# Fitting a nanobody to a flavodoxin-like domain

How can a binder grip a surface where greasy side chains, charges and exposed backbone lie side by side? It must cover the nonpolar atoms without leaving polar ones buried and unpartnered. That is the problem on this flavodoxin-like domain-containing protein from Fervidobacterium thailandense.

Target: MRCIVVYVSKHLGNTKKVAEAIADVLKCECKEISNIRADELLGYDLIFIGSGIYAWDFDKRVRSVISRISTGNGKKVALFSTSADPNGIKYHRRIREFLKLKGFEILGEYNSPGEFSFWFFKRFILNKGMPDLSDLKRARDFATSVLNKAEQGKHSP

Starting nanobody: QVQLVESGGGLVQPGGSLRLSCVASGFTVSDYLMNWFRQAPGKEREFVAGVLAADGSKYYADSVKGRFTVSRDDAKNTVYLQMNSLKPEDTGVYYCKRIHLGRNDDLWGQGTQVTVSS

A model of the two together, with the target as the first chain:
């Protein structure tokens, strides 16, 4: 079984931190989405897909890469995000439905708080210092839980 | 030479215990995800338990959780599966598997037979 973590992250690197924590605990590859082709993703058995939440959704680059895939052919995926909103899982709906339409199996979803600069005053920072060590521990626990679900299927020798 | 050798299988009564060993040669077990699988006659191999390389976190199939314990002894380069409260449905060949999630470096052992019968 091969695993990859792919992500889109803005300058603050919130989503990158979560992606790296997942890849480190699993000892798998970790790439920013501009550094992987859609056909390369089909070479993996388990794919973690992460984005910051912008305009109430995943970054459009995630959907763009997935749109080039004709079928996920039952490949296993997990979703993660960072957001200013503590209830960030609600913003996964559109990408979740798109991945299901493409024939991917979704094994889990995770959201972490992420540091956000408030544009109006530029001096107000929401979720300062986040993702923190506790958030990153939860990301590693999420990764282990997803791996467990991925292993509970049928296996050929 | 790289290999995995399982041992400790046998015949045991329901409710009994067994400890399986998986001895690795030619590589370091703590660098890999080390899993146990089992195969009942006429069925596909199924996941049983595993231990992560990075932090030694352990994970289990729902069917064995609370009954089986996986462990790793880095000094002996060996992975163990402690099987307690054994049931007839635990009968099968138990395989150790080396996995690296970042590259195609999977390796199976030859397996050890576990039979749970009265």
């Amino acid at each position: 079984m091969r695993c990859i973590v792919v992500y889109v992250s803005k300058h603050l690197g919130n989503t990158k931190k979560v992606a790296e924590a997942i890849a480190d605990v699993l000892k798998c590859e970790c790439k920013e989405i501009s550094n992987i082709r859609a056909d390369e993703l089909l070479g993996y058995d388990l794919i973690f897909i992460g984005s910051g939440i912008y305009a109430w959704d995943f970054d459009k680059r995630v959907r763009s890469v997935i749109s080039r895939i004709s079928t996920g052919n039952g490949k296993k995926v997990a979703l993660f995000s960072t957001s200013a909103d503590p209830n960030g899982i609600k913003y996964h709906r559109r990408i979740r439905e798109f991945l299901k339409l493409k024939g991917f199996e979704i094994l889990g979803e995770y959201n972490s708080p992420g540091e956000f600069s408030f544009w109006f005053f530029k001096r107000f920072i929401l979720n300062k210092g986040m993702p923190d060590l506790s958030d990153l521990k939860r990301a590693r626990d999420f990764a282990t839980s997803v791996l467990n679900k991925a292993e509970q299927g049928k296996h050929s020798p | 030479q790289v290999q995995l050798v399982e041992s400790g299988g046998g015949l045991v009564q329901p409710g009994g215990s067994l400890r399986l060993s998986c001895v690795a040669s030619g590589f370091t077990v703590s660098d890999y995800l080390m899993n146990w699988f089992r195969q009942a006659p006429g069925k596909e191999r199924e996941f049983v338990a595993g231990v992560l390389a990075a932090d030694g976190s352990k994970y289990y199939a729902d069917s064995v959780k609370g009954r089986f314990t996986v462990s790793r002894d880095d000094a002996k380069n060996t992975v163990y599966l402690q099987m307690n409260s054994l049931k007839p449905e635990d009968t099968g060949v138990y395989y150790c598997k080396r996995i690296h999630l970042g590259r195609n470096d999977d390796l199976w052992g030859q397996g050890t037979q576990v039979t749970v019968s009265s």

Every structure and every change in binding here is computed, not measured. Numbering runs sequentially along each chain, without an antibody scheme. All swaps are in the binder, and each mutant is built on and compared with the incumbent, the best design so far.

## 1. Asp55Phe and Leu101Met

Binder Asp55 in CDR2 grazes target Val25. Leu101 in CDR3 packs against target Met1, Cys3, Leu26 and Leu147, and shares a backbone hydrogen bond with Cys3. Should I worry that Asp55Phe with Leu101Met will wreck binding?

Prediction: Yes, binding should worsen sharply, and no reliable pose emerges. Methionine may fit this nonpolar patch less well, but either swap could be responsible.

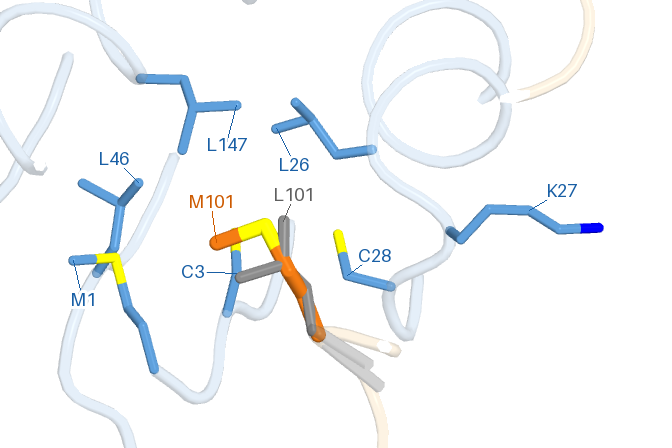
Leu101Met beside target Met1, Cys3, Leu26 and Leu147, with the old side chain gray, the new one orange and target residues blue. Throughout, dashed lines are the polar contacts of just the one model drawn; only those that persist from model to model count as bonds in the text.

## 2. Tyr59His and Arg103Ile

Tyr59 in CDR2 lies against Leu147, Asn148 and Glu151 on a target helix, while Arg103 in CDR3 just brushes target Arg2. True or false: Tyr59His with Arg103Ile makes a weaker binder.

Prediction: True, a much weaker one, with no dependable pose. Histidine's smaller ring may cover the helix poorly, though the swaps cannot be separated.

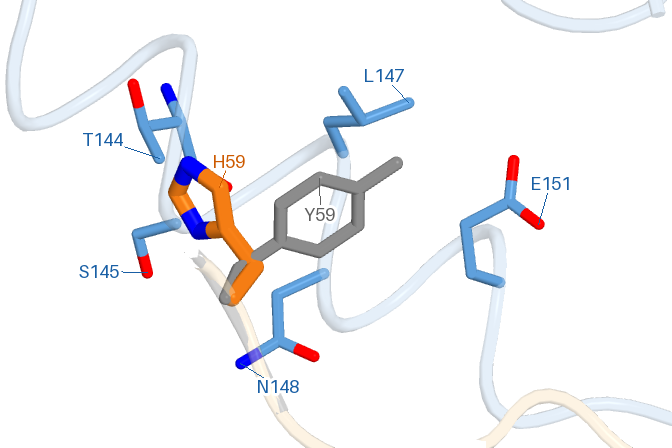
Tyr59His, overlaid on the earlier pose, near target Leu147, Asn148 and Glu151.

## 3. Leu101Arg

Leu101 sits among target Met1, Cys3, Leu26 and Leu147. Is Leu101Arg expected to increase affinity?

Prediction: No, a large decrease is expected, and the pose becomes uncertain. This patch probably favors a compact hydrophobic side chain over a long, charged one.

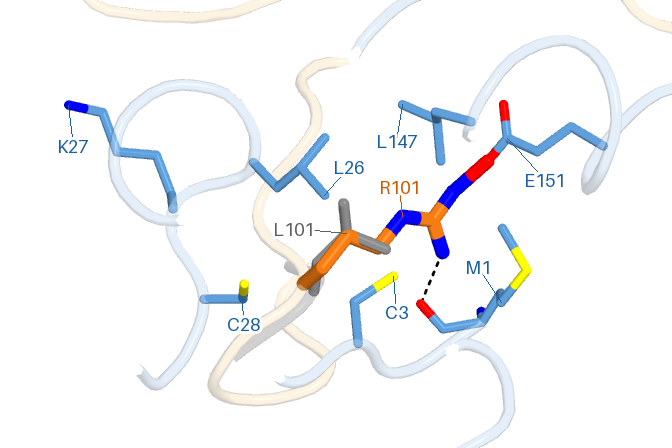
Leu101Arg near target Met1, Cys3, Leu26 and Leu147.

## 4. Tyr59Trp and Gly102Asn

Tyr59 covers the target helix, and Gly102 in CDR3 makes a backbone hydrogen bond with target Lys27. Is Tyr59Trp with Gly102Asn an upgrade?

Prediction: No, a major downgrade, without a convincing pose. Both swaps add bulk at the interface, but which one matters is unclear.

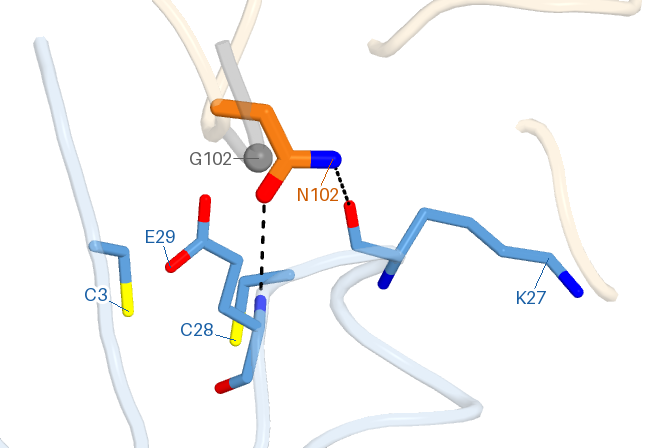
Gly102Asn near target Lys27, Cys28 and Glu29.

## 5. Asn35Thr and Gly102Glu

Asn35 in CDR1 hydrogen-bonds to target Glu151, and Gly102 to the backbone of target Lys27. Is Asn35Thr with Gly102Glu worth trying?

Prediction: Probably not; binding should fall steeply, and no clear pose is found. Threonine may not reach Glu151, or the new glutamate may repel target Glu29.

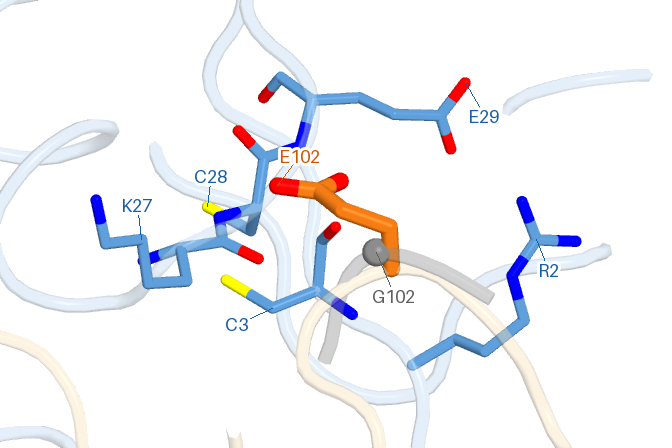
Gly102Glu, overlaid on the earlier pose, near target Lys27, Cys28 and Glu29.

## 6. Tyr59Gly and Asp106Gly

Tyr59 rests on target Leu147, Asn148 and Glu151, while Asp106 in CDR3 hydrogen-bonds to the backbone of target Met1. Does the Tyr59Gly, Asp106Gly mutant enhance binding?

Prediction: No, it greatly reduces binding and yields no trustworthy pose. Removing a packing ring and a hydrogen-bonding group together plausibly costs too much grip.

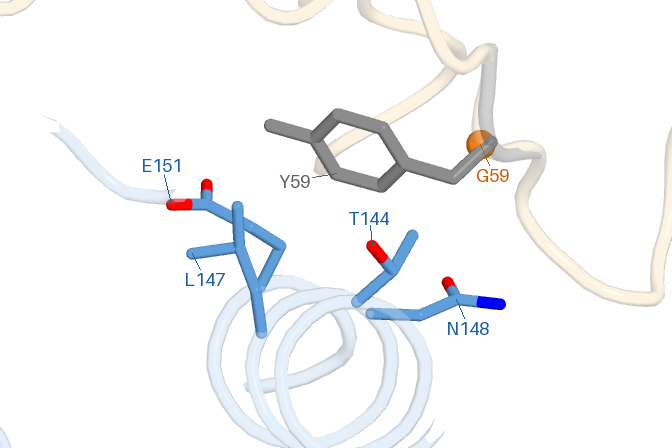
Tyr59Gly, overlaid on the earlier pose, near target Leu147, Asn148 and Glu151.

## 7. Asn35Ser and Gly102Phe

Asn35 bonds to target Glu151, and Gly102 to target Lys27. Might Asn35Ser with Gly102Phe ruin binding?

Prediction: Yes, it should suffer badly, and the pose is unresolved. Serine may be too short for Glu151, or a rigid aromatic ring may fit poorly at 102.

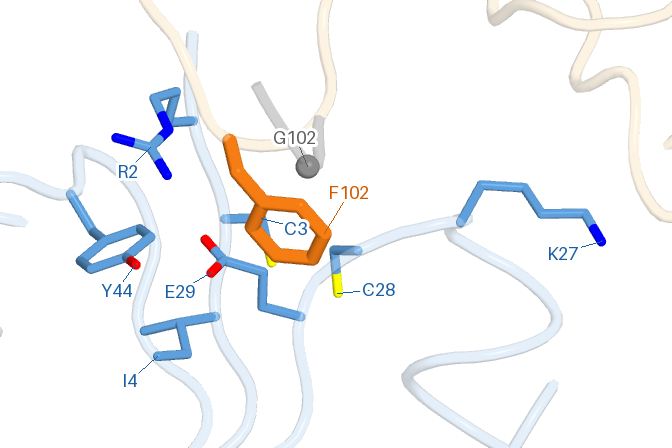
Gly102Phe, overlaid on the earlier pose, near target Lys27, Cys28 and Glu29.

## 8. Gly102Arg

Gly102 meets target Lys27 through backbone alone. True or false: Gly102Arg weakens the binder.

Prediction: False, it becomes stronger, and this mutant is the new incumbent. Arg102 hydrogen-bonds to the backbone of target Cys28 and packs against Cys28 and Glu29. Binder Leu101 trades its contact with target Leu147 for Cys28. Position 102 evidently has room for a flexible side chain, and a positive charge likely suits the acidic Glu29.

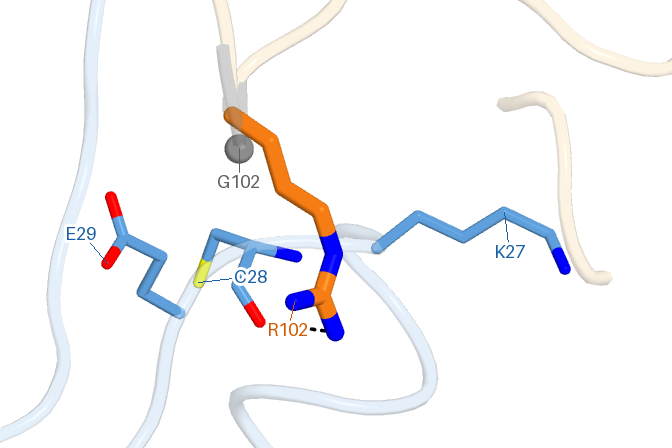
Gly102Arg beside target Lys27, Cys28 and Glu29.

## 9. Ala53Pro and Asp55Ser

In CDR2, Ala53 leans on target Lys27 and Asp55 skims target Val25. Should Ala53Pro with Asp55Ser raise affinity?

Prediction: Yes, a large increase is expected, and both swaps join Arg102 in the incumbent. Pro53 still touches Lys27, while Ser55 makes no lasting contact. Binder Ala54 eases off Val25 and Lys27, but Phe47 and Ala61 gain target Gln152, and Tyr59 gains target Thr144. Proline may stiffen the loop and reseat the binder along the helix, though losing the aspartate could also contribute.

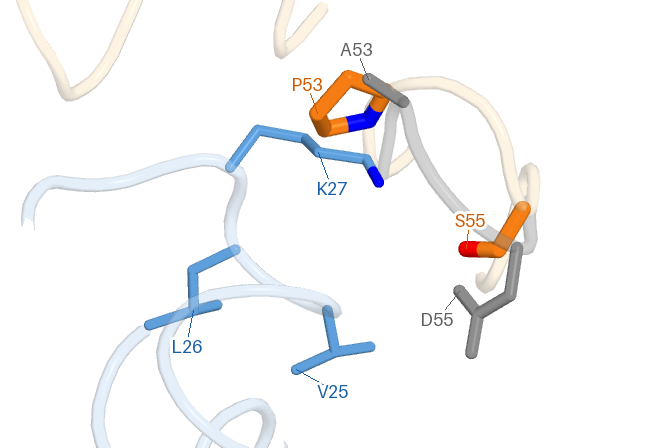
Ala53Pro and Asp55Ser near target Val25, Leu26 and Lys27.

## 10. Asn104Gly and Asp106Glu

In CDR3, Asn104 packs against target Arg2 and Asp106 bonds to the backbone of target Met1. Is Asn104Gly with Asp106Glu an upgrade?

Prediction: Yes, an upgrade, and both swaps carry forward. Gly104 only grazes Met1 and Arg2, and Glu106 keeps the Met1 bond. Binder Arg102 gains a salt bridge with target Glu29 and a backbone hydrogen bond to Arg2, although Ile99 and Leu101 each shed a contact. Together, the swaps may let the loop position its arginine better.

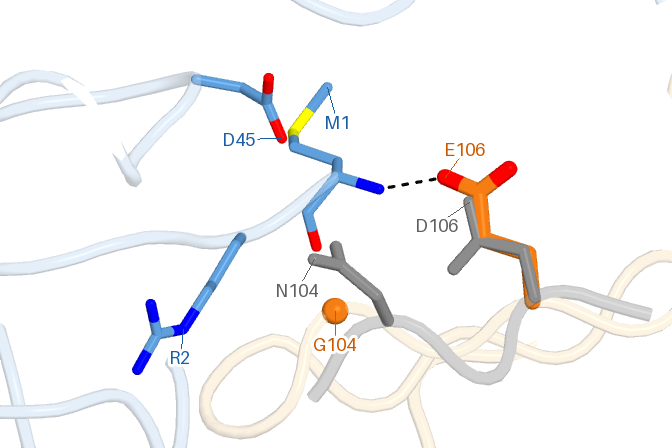
Asn104Gly and Asp106Glu near target Met1, Arg2 and Asp45.

## 11. Leu52Gln

In the incumbent, Leu52 in CDR2 lightly touches target Val25, Leu26, Thr144 and Leu147. Is Leu52Gln worth making?

Prediction: Probably not; a steep fall in binding is predicted. Gln52 hydrogen-bonds to the Thr144 backbone and packs against Thr144 and Leu147. However, binder Phe47 loses target Glu151 and Gln152, and Tyr59 loses Thr144. A polar group in this largely greasy spot seems to disturb the neighboring packing.

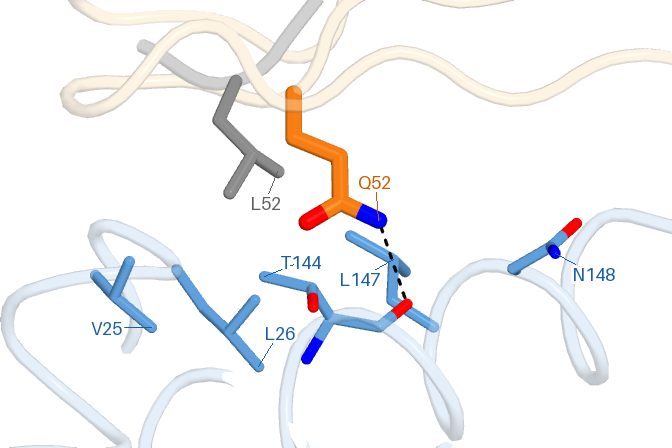
Leu52Gln among target Val25, Leu26, Thr144 and Leu147.

## 12. Leu33Pro

Leu33 in CDR1 rests against target Leu147. Does Leu33Pro enhance binding?

Prediction: No, it reduces binding greatly. Pro33 still touches Leu147, and binder Lys97 gains a salt bridge with target Glu151, but the Arg102 bridge to target Glu29 and the Ala61 contact with target Gln152 disappear. Proline may distort the binder's backbone here, with effects across the interface.

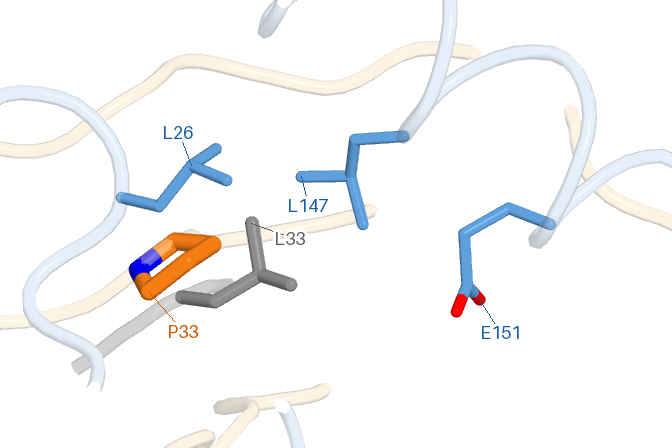
Leu33Pro near target Leu26, Leu147 and Glu151.

## 13. Leu52Asn and Tyr59Phe

Leu52 skirts target Val25, Leu26, Thr144 and Leu147, while Tyr59 covers target Thr144, Leu147 and Asn148. Should I fear for binding with Leu52Asn and Tyr59Phe?

Prediction: Yes, it should worsen greatly. Asn52 hydrogen-bonds to target Asp141 and Thr144, and Phe59 shifts onto the same pair. Binder Asn35 loses its bond to target Glu151, and Tyr60 its backbone bond to Asn148. A polar residue at 52 again accompanies a shifted interface, though the missing tyrosine hydroxyl may share the blame.

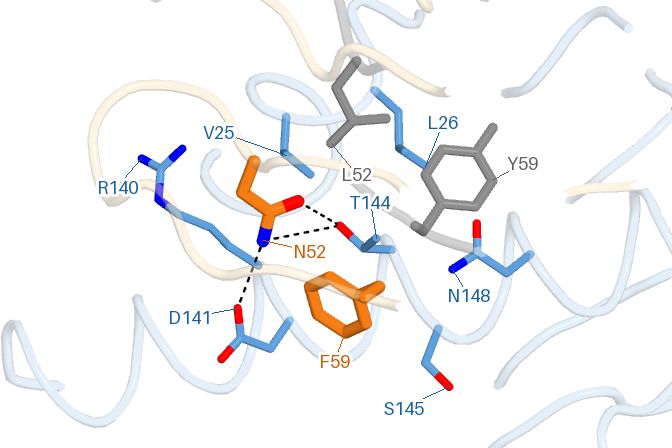
Leu52Asn and Tyr59Phe near target Asp141, Thr144 and Asn148.

## 14. Leu101Pro and Arg103Asn

Leu101 packs against target Met1, Cys3 and Leu26 and pairs with the Cys3 backbone, while Arg103 hardly reaches target Arg2. True or false: Leu101Pro with Arg103Asn weakens binding.

Prediction: True, drastically, and no credible pose remains. Proline lacks both leucine's reach and a backbone NH, making it the likelier culprit, though it is not tested alone.

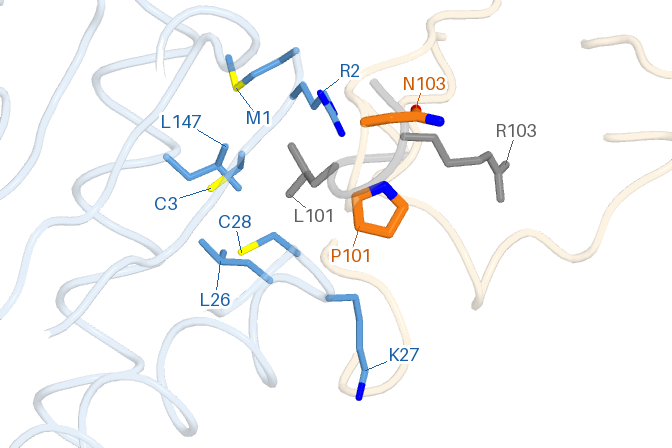
Leu101Pro and Arg103Asn, overlaid on the earlier pose, near target Met1, Arg2, Cys3 and Leu26.

## 15. Tyr59Trp and Arg102Ile

Tyr59 lies on target Thr144, Leu147 and Asn148. Arg102 touches target Arg2 and Cys28 and forms a salt bridge with Glu29. Is Tyr59Trp with Arg102Ile expected to increase affinity?

Prediction: No, a large decrease is expected. Ile102 keeps the packing and the backbone bond to Arg2 but cannot form the salt bridge. Trp59 adds target Glu151, yet binder Asn35 and Tyr60 lose their hydrogen bonds to the helix. Both the lost charge and the larger ring may matter.

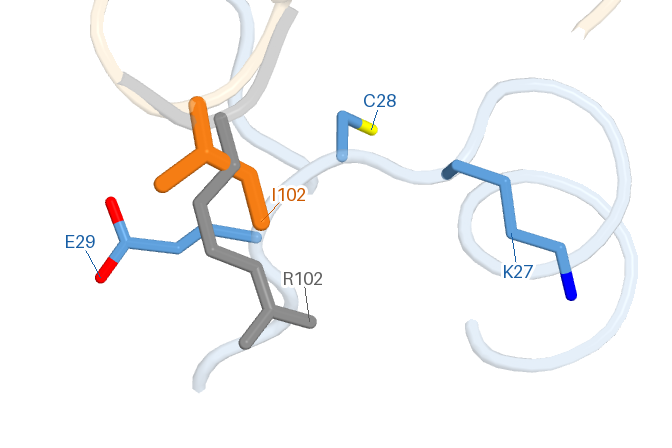
Arg102Ile beside target Lys27, Cys28 and Glu29.

## 16. Asn35Tyr

Asn35 supplies a hydrogen bond to target Glu151. Is Asn35Tyr an upgrade?

Prediction: No, a severe downgrade, with no settled pose. Tyrosine can donate a hydrogen bond too, but its ring probably cannot place the donor where asparagine does.

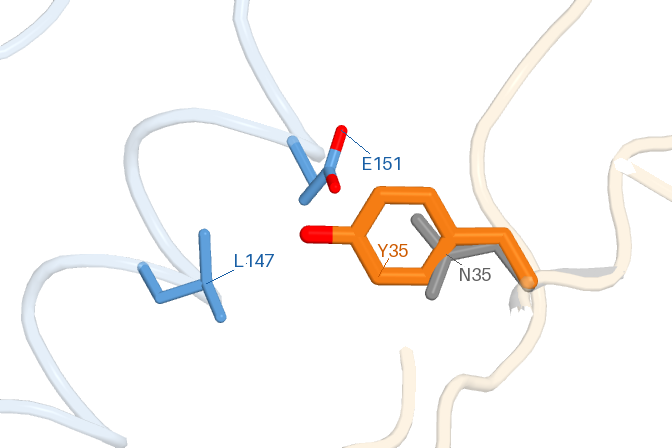
Asn35Tyr near target Leu147 and Glu151.

## 17. Ala54Gly and Glu106Gly

Ala54 in CDR2 brushes target Lys27, and Glu106 bonds to the backbone of target Met1. Is Ala54Gly with Glu106Gly worth a try?

Prediction: Probably not; binding is predicted to fall. Neither glycine keeps a stable contact with the target. Losing the Met1 bond is a plausible cause, as is added looseness in either loop.

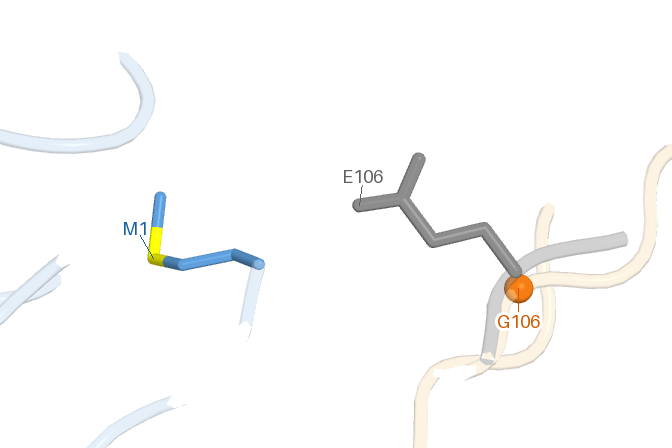
Glu106Gly near target Met1.

## 18. Pro53Ile

Pro53 sits against target Lys27. Does Pro53Ile enhance binding?

Prediction: No, it reduces binding sharply. Ile53 finds no steady partner. Binder Leu52 and Ala54 gain contacts, but Ala61 loses target Gln152. Since isoleucine is also hydrophobic, proline's value probably lies in shaping the loop.

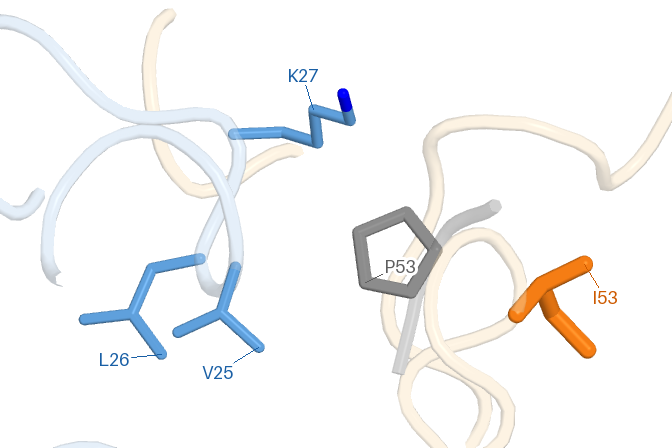
Pro53Ile near target Val25, Leu26 and Lys27.

## What does this target want from a binder?

The best design is mutant 10, carrying Ala53Pro, Asp55Ser, Gly102Arg, Asn104Gly and Asp106Glu. It has a confidently modelled interface and is predicted to bind far better than the starting nanobody.

Final design: QVQLVESGGGLVQPGGSLRLSCVASGFTVSDYLMNWFRQAPGKEREFVAGVLPASGSKYYADSVKGRFTVSRDDAKNTVYLQMNSLKPEDTGVYYCKRIHLRRGDELWGQGTQVTVSS

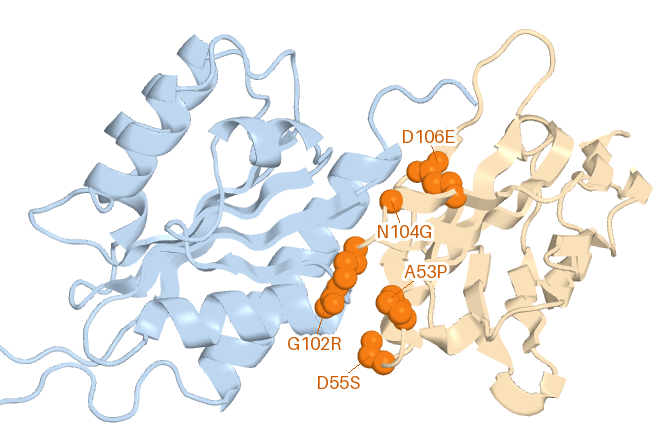
The final complex, with the target pale blue, the binder pale orange and side chains that differ from the start as orange spheres.

At the target's N-terminal strand and nearby loop, the predictions favor leucine at binder position 101, packed against Met1, Cys3 and Leu26 with its backbone paired to Cys3. They favor arginine at 102 to meet target Glu29, and proline at 53 beside target Lys27. Glu106 holds the target's Met1 backbone, although its benefit is not separated from that of Gly104.

Along the target helix, they favor keeping binder Leu33 against Leu147, the small amide of Asn35 at Glu151, and the ring of Tyr59 across Thr144, Leu147 and Asn148. Framework residues Phe47, Tyr60 and Ala61 complete that grip, and position 52 does best as nonpolar leucine.

The predictions argue against charge at 101, polar amides at 52, proline at 33, a bulky ring at 35 and isoleucine at 53. Replacements of Tyr59 also fare poorly, though always alongside another swap. Here, a new hydrogen bond or salt bridge does not appear to pay when it comes at the cost of established contacts elsewhere.